Designing a minibinder against endoribonuclease YoeB

The target was endoribonuclease YoeB from Actinomycetota: MRLDYADRELERKCTDERYMQRKLGAQVAKALKLRITELRYATEMADLLAGTGRWEELSGDLSGKWSARLTANWRLVVRPGEGEAHAVIVVEIVDYHRR

The starting minibinder was: QTEKEELEAAQAAQRAVAAAAGLPDPRDRRPYPRLSPGRLERLVDLYAEAIRSMSSSNAKELLEVLAIDYIEDVASDRELDRARRRLDRAANQ

Predicted starting complex, target first:
Amino acid sequence: MRLDYADRELERKCTDERYMQRKLGAQVAKALKLRITELRYATEMADLLAGTGRWEELSGDLSGKWSARLTANWRLVVRPGEGEAHAVIVVEIVDYHRR
Amino acid sequence: QTEKEELEAAQAAQRAVAAAAGLPDPRDRRPYPRLSPGRLERLVDLYAEAIRSMSSSNAKELLEVLAIDYIEDVASDRELDRARRRLDRAANQ
């Protein structure tokens, strides 16, 4: 799928390897690279459920969004792009340890 | 295209490791049972060997992350930390 980003900070975290490592640490950055690679080569969102990435469709106020684990309590949140059915928008990278 | 092939190879290797360890297919969405220490050590050994057998450093890293993601569901935090160090060493060989 084509990847778009909700803002420039997210784009940099997902596309600049030195920046992602500095901001997220080496372990989370490795996991992010894997999840981005899965997104890039998926044809549609449902392909992610058939894989091993622990992708799940979110519900409630987050309906229409999907999340994947980035090791530990870190999560990657995305949503399907509007328009053509093969785009995905990175929305958030979050650490649930920070409550 | 090469990155796609590396991802597919890592995913196929993970499935082969699960089969060799007598574990469910990693694509199965069911909760995985906690592994005994002996079974976990066997699983980590199998992953380390598979990682060393990958043809590129990128494929090794992809399989390493897939392995850690699985082990996070079947091991304690202490066991996961130890497994992570072992698998990182395998990825750098």

Nothing here rests on a binding measurement, as every structure and outcome was computed.

The first design made the replacement V65→Y in the binder's third helix, and it was predicted to bind far worse than the starting sequence, which served as the baseline. Valine had rested against K30, A31 and L34 on a target helix. With tyrosine, the binder could not be placed reliably on the target, so there were no new contacts to interpret. The large ring probably did not fit the space that valine filled.

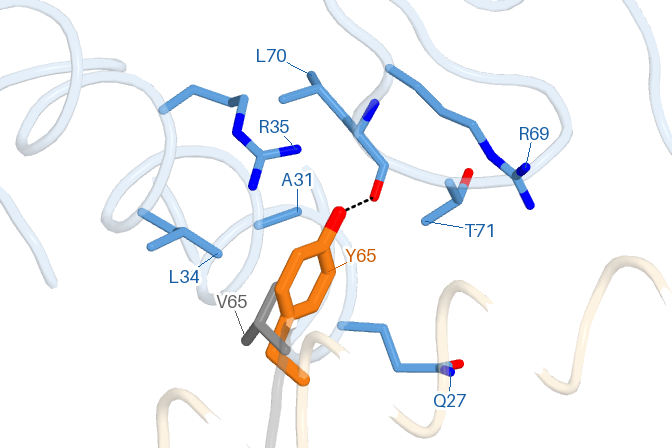
V65→Y, with the old side chain in gray, the new one in orange, and target residues including A31, L34 and R35 in blue. In every panel, a dashed line is a polar contact in that particular model; some don't hold up in repeat predictions, and the text doesn't count them.

With R27→L, in a binder loop, predicted affinity fell. Arginine had only grazed the target loop at A50, G51 and T52, whereas leucine settled against G51 and T52. Elsewhere, binder E72 stopped packing against target R69. Closer local contact did not make a better design, possibly because of that loss.

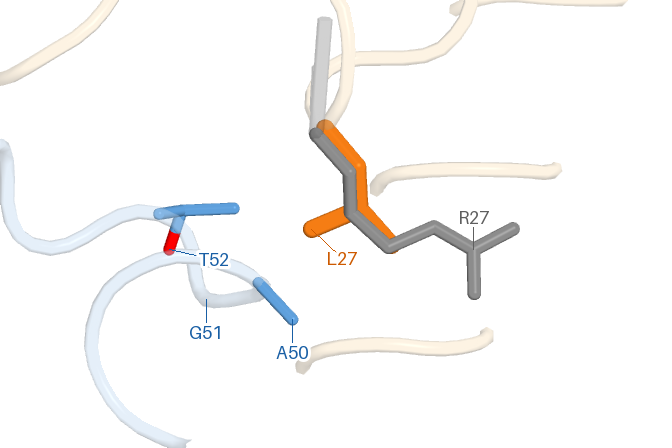
R27→L beside target A50, G51 and T52.

The replacement R84→H, in the binder's fourth helix, lowered predicted affinity. Arginine had lain against target Q27 and hydrogen-bonded to target T71. Histidine stayed against Q27 and formed a hydrogen bond there, but no longer bonded to T71. The longer side chain may have been useful because it spanned separate parts of the target.

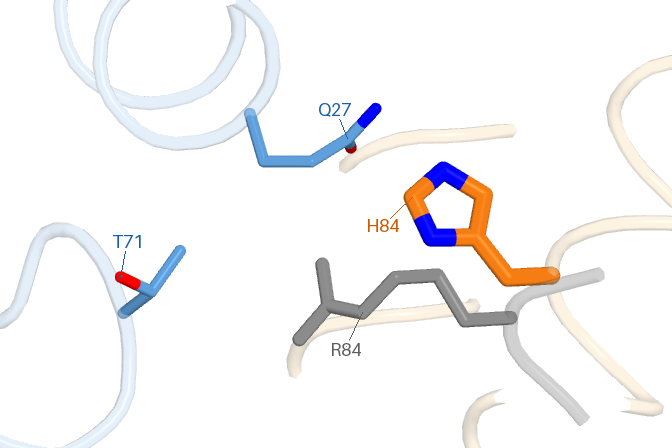
R84→H with target Q27 and T71.

The design carrying I68→Q, in the binder's third helix, was predicted to bind worse. Neither residue made lasting contact with the target, although binder E72, a turn along the helix, lost its packing against target R69. Any effect was presumably indirect, perhaps through the loss of a nonpolar side chain that supported its neighbours.

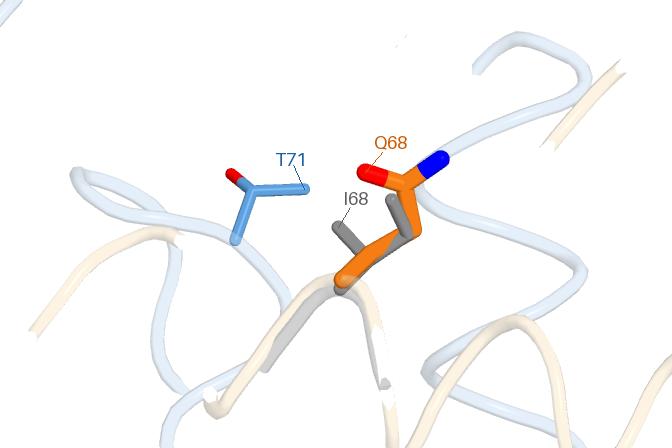
I68→Q near target T71.

Next came Y47→F in the binder's second helix, and predicted affinity rose. The replacement removed a hydroxyl group and kept the aromatic ring. Neither side chain engaged the target consistently, so the contacts did not explain the gain; phenylalanine may simply have suited the binder's own fold. This design became the baseline.

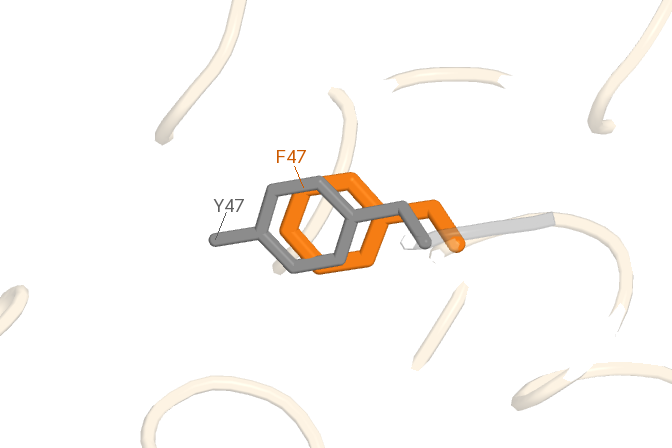
Y47→F in the binder, with no target residue near enough to show.

On that baseline, V65→D made predicted affinity fall steeply. Aspartate formed a salt bridge with target K30 but gave up valine's packing against K30, A31 and L34. Binder E61 and E64 also lost their salt bridges to target K33 and K30, respectively. The new charge seemed to compete for a lysine that already had a partner, while sacrificing a nonpolar fit.

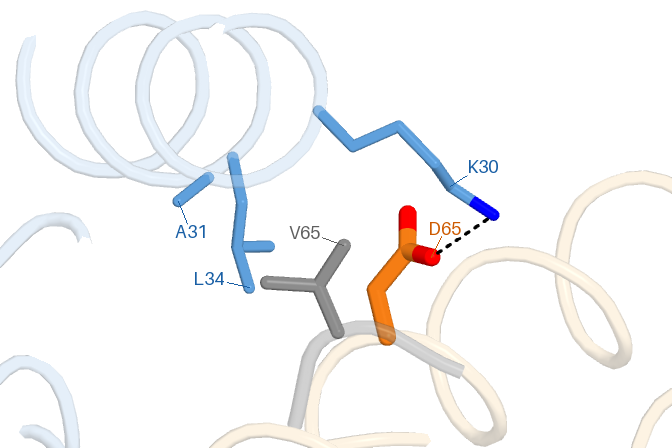
V65→D facing target K30, A31 and L34.

A design with D88→E, in the binder's fourth helix, was predicted to bind better. Both acids formed a salt bridge with target K30, so the kind of contact was unchanged. Glutamate is longer by a methylene group, which may have let it meet the lysine with less strain. E88 joined F47 in the baseline.

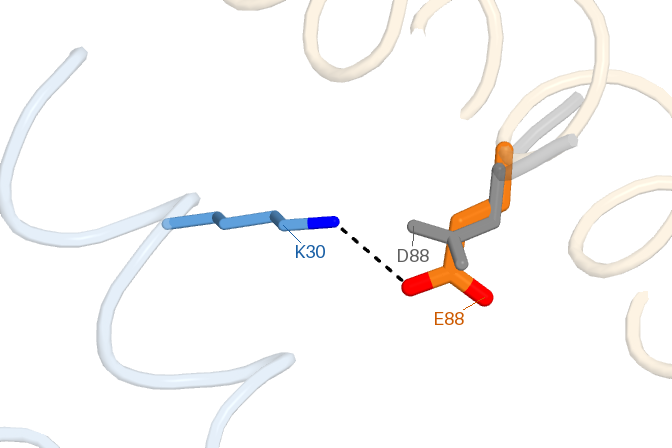
D88→E with target K30.

Predicted affinity fell with L66→Q in the binder's third helix. Glutamine lay against target L34, as leucine had, but offered a polar amide to a hydrophobic neighbour. Nearby, binder D69 lost its hydrogen bond and packing with target T52. Gains elsewhere, including contacts between binder Y32 and target R54, apparently did not compensate.

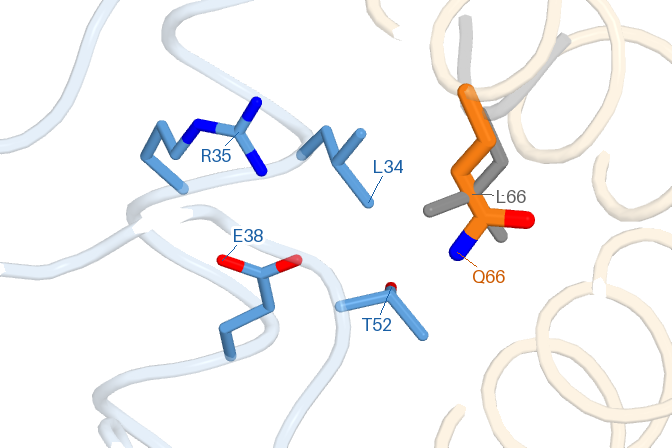
L66→Q among target L34, R35, E38 and T52.

In the binder's first helix, Q11→L gave a design predicted to bind worse. Glutamine had brushed target E38, and leucine made similarly faint contact with target T52, so the added hydrophobic surface found little to cover. Binder D69 gained a salt bridge with target R69 but lost its hold on T52, which may have been a poor exchange.

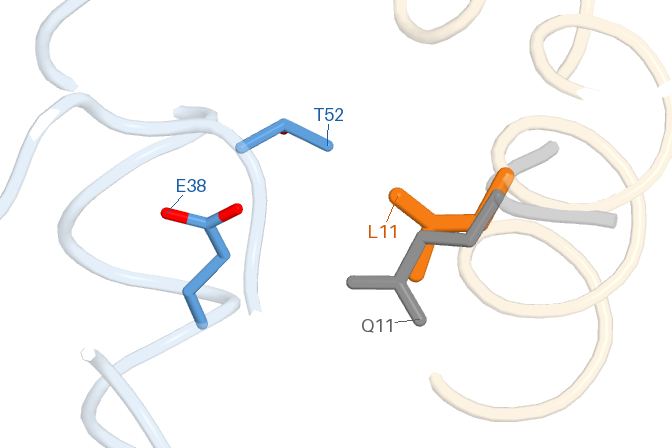
Q11→L near target E38 and T52.

The replacement E72→M, in the binder's third helix, raised predicted affinity. Glutamate had lain against target R69 and T71, with a salt bridge to R69 and a hydrogen bond to the backbone of target A72. Methionine kept only the packing against R69, and binder P26 lost contact with target T52. These losses did not explain an improvement. One possibility was that methionine covered the arginine's hydrocarbon stem without the cost of stripping water from a carboxylate. M72 was carried into the baseline with F47 and E88.

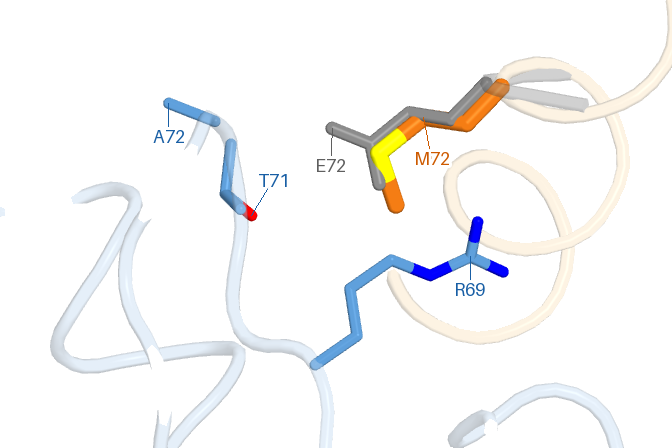
E72→M with target R69, T71 and A72.

L66→Q was then tried on the updated baseline, and the design was again predicted to bind worse. Contact with target L34 survived, while binder D69 once more let go of target T52. Several binder loop residues gained contacts, but the repeated result suggested that a nonpolar residue beside L34 mattered more.

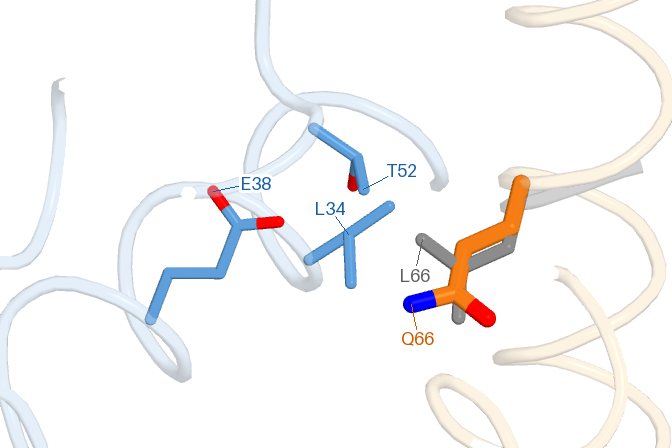
L66→Q beside target L34, E38 and T52.

Q11→L was also repeated, and predicted affinity fell. In this baseline glutamine had no persistent target partner, and leucine only skimmed target T52. Binder Q14 and D69 both lost their hydrogen bonds to that threonine. Leucine may have disturbed the polar contacts around T52 while contributing little of its own.

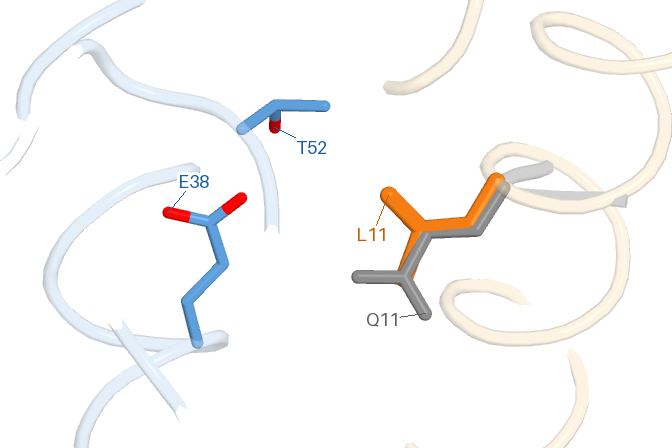
Q11→L with target E38 and T52.

The binder loop replacement R29→N was predicted to bind worse than the baseline. Arginine had leaned on target L49 and hydrogen-bonded to the backbone of target L49 and W55. Asparagine managed only a glancing contact with target G53. It can also donate hydrogen bonds, but was probably too short to deliver them to the same backbone groups.

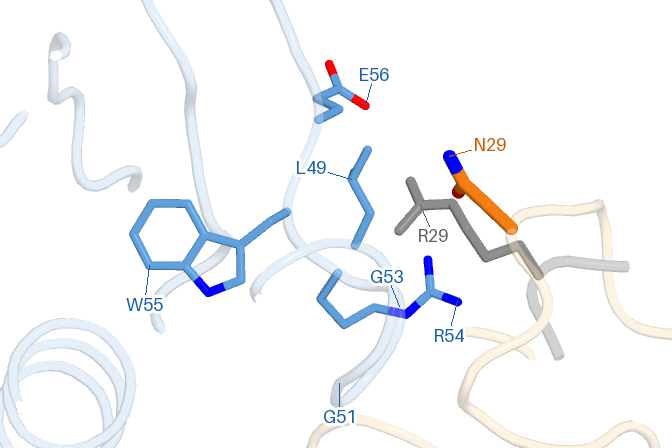
R29→N with target residues including L49, G53 and W55.

When E3→Y was made near the start of the binder's first helix, predicted affinity dropped. Glutamate had rested against target T37 and Y41, hydrogen-bonded to Y41 and formed a salt bridge with target R40. Tyrosine retained only the contact with T37. A neutral ring appeared to be a poor substitute for an acid that could satisfy both the arginine and the target's tyrosine.

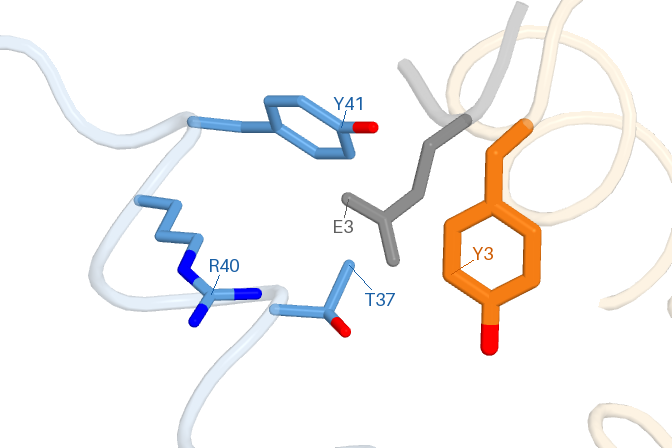
E3→Y facing target T37, R40 and Y41.

A turn further along that helix, L7→M led to worse predicted binding. Leucine had contacted target T37 and Y41; methionine kept those contacts and also reached target L34 and E38. The wider contact did not account for the result, though holding a more flexible side chain still may have cost more than it returned.

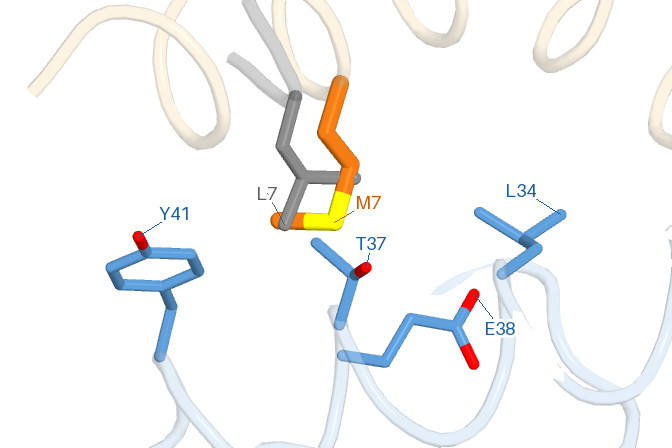
L7→M among target L34, T37, E38 and Y41.

V65→D was revisited with E88 and M72 now in the binder, and predicted affinity fell, though less steeply than in its earlier comparison. Aspartate again formed a salt bridge with target K30, and this time stayed against K30 and L34. Valine's contact with target A31 was gone, as was that of binder L62 with L34. This patch still seemed to prefer a compact nonpolar residue.

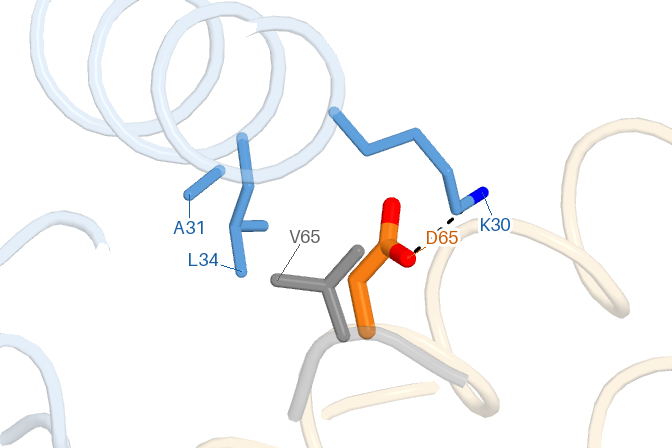
V65→D with target K30, A31 and L34.

The design with R29→E, a charge reversal in the binder loop, was predicted to bind far worse. Glutamate lost arginine's contacts with target L49 and W55 and found no stable alternative, consistent with a carboxylate being unable to donate hydrogen bonds. Binder R30 also ended up near target R54 and R69. Repulsion among these positive charges may explain why the penalty exceeded that for asparagine.

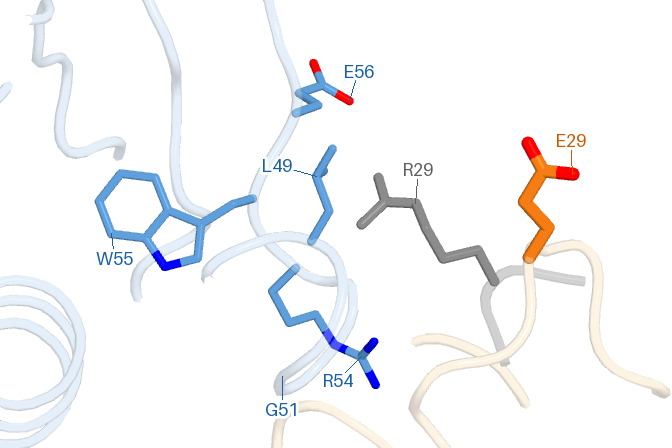
R29→E with target residues including L49, R54 and W55.

With D69→K, a charge reversal in the binder's third helix, predicted affinity fell sharply. Aspartate had formed a salt bridge with target R35, touched and hydrogen-bonded to target T52, and made a backbone hydrogen bond to target R69. Lysine lay against target R35 and G53 and bonded to the backbone of T52. Its positive charge now sat beside R35, probably turning attraction into repulsion.

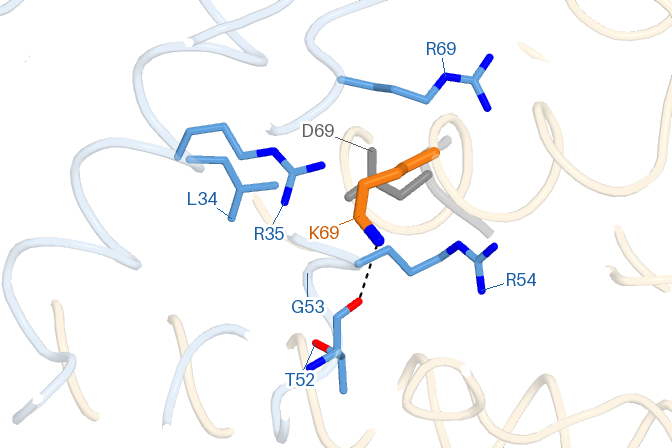
D69→K with target residues including R35, T52, G53 and R69.

At the same binder position, D69→G was predicted to bind worse. Glycine kept the backbone hydrogen bond to target R69, but the contacts with target R35 and T52 disappeared along with the side chain. Compared with lysine, the milder loss suggested that removing the acid was costly and that putting a positive charge in its place cost more.

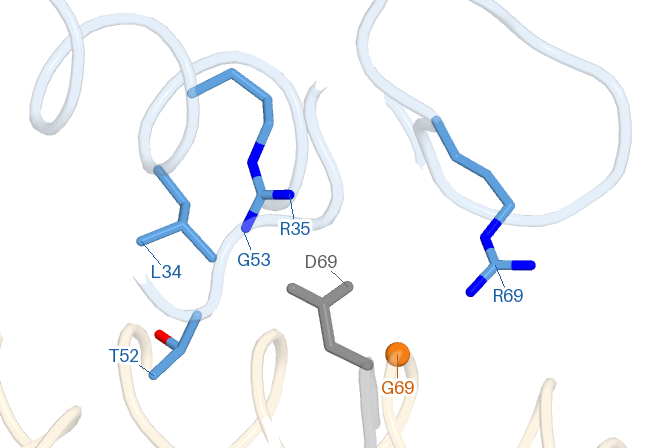
D69→G with target residues including R35, T52 and R69.

The best design overall combined Y47→F, D88→E and E72→M. It had a confidently modelled interface and was predicted to bind far better than the start. Its sequence was: QTEKEELEAAQAAQRAVAAAAGLPDPRDRRPYPRLSPGRLERLVDLFAEAIRSMSSSNAKELLEVLAIDYIMDVASDRELDRARRRLERAANQ

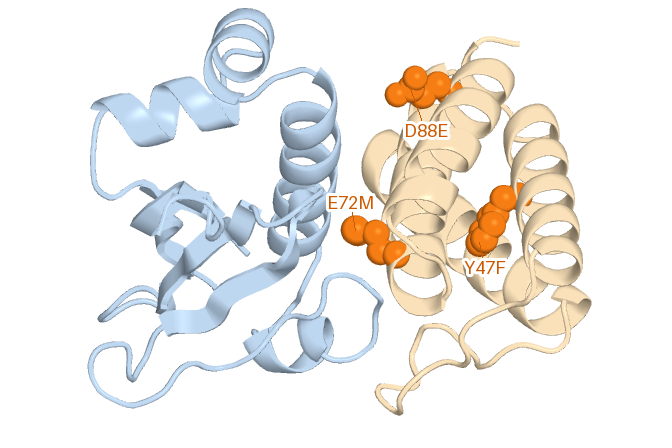
The final complex, with the target in pale blue, the binder in pale orange, and the side chains changed by Y47→F, E72→M and D88→E as orange spheres.

Overall, the predictions favored a binder that met the target helix around A31 and L34 with well-fitted nonpolar side chains: valine at binder position 65, flanked by leucines at 62 and 66. Around this patch, acids answered the target's basic residues. Binder D69 paired with target R35 and held T52, while binder E3 paired with target R40. Binder E61, E64 and D73 also formed salt bridges, although they were never replaced. Long arginines were preferred at binder position 29, reaching the target backbone at L49 and W55, and at 84, beside target Q27. Leucine was preferred to methionine at binder position 7, against target T37 and Y41.

The predicted gains came from methionine at binder position 72 against target R69, phenylalanine at 47 away from the interface, and glutamate at 88, although its salt bridge was not among the final contacts. The predictions disfavored a bulky ring or an acid at binder position 65, glutamine at 66 or 68, leucine at 11 or 27, and loss of the side chains at 29 and 69, especially by charge reversal.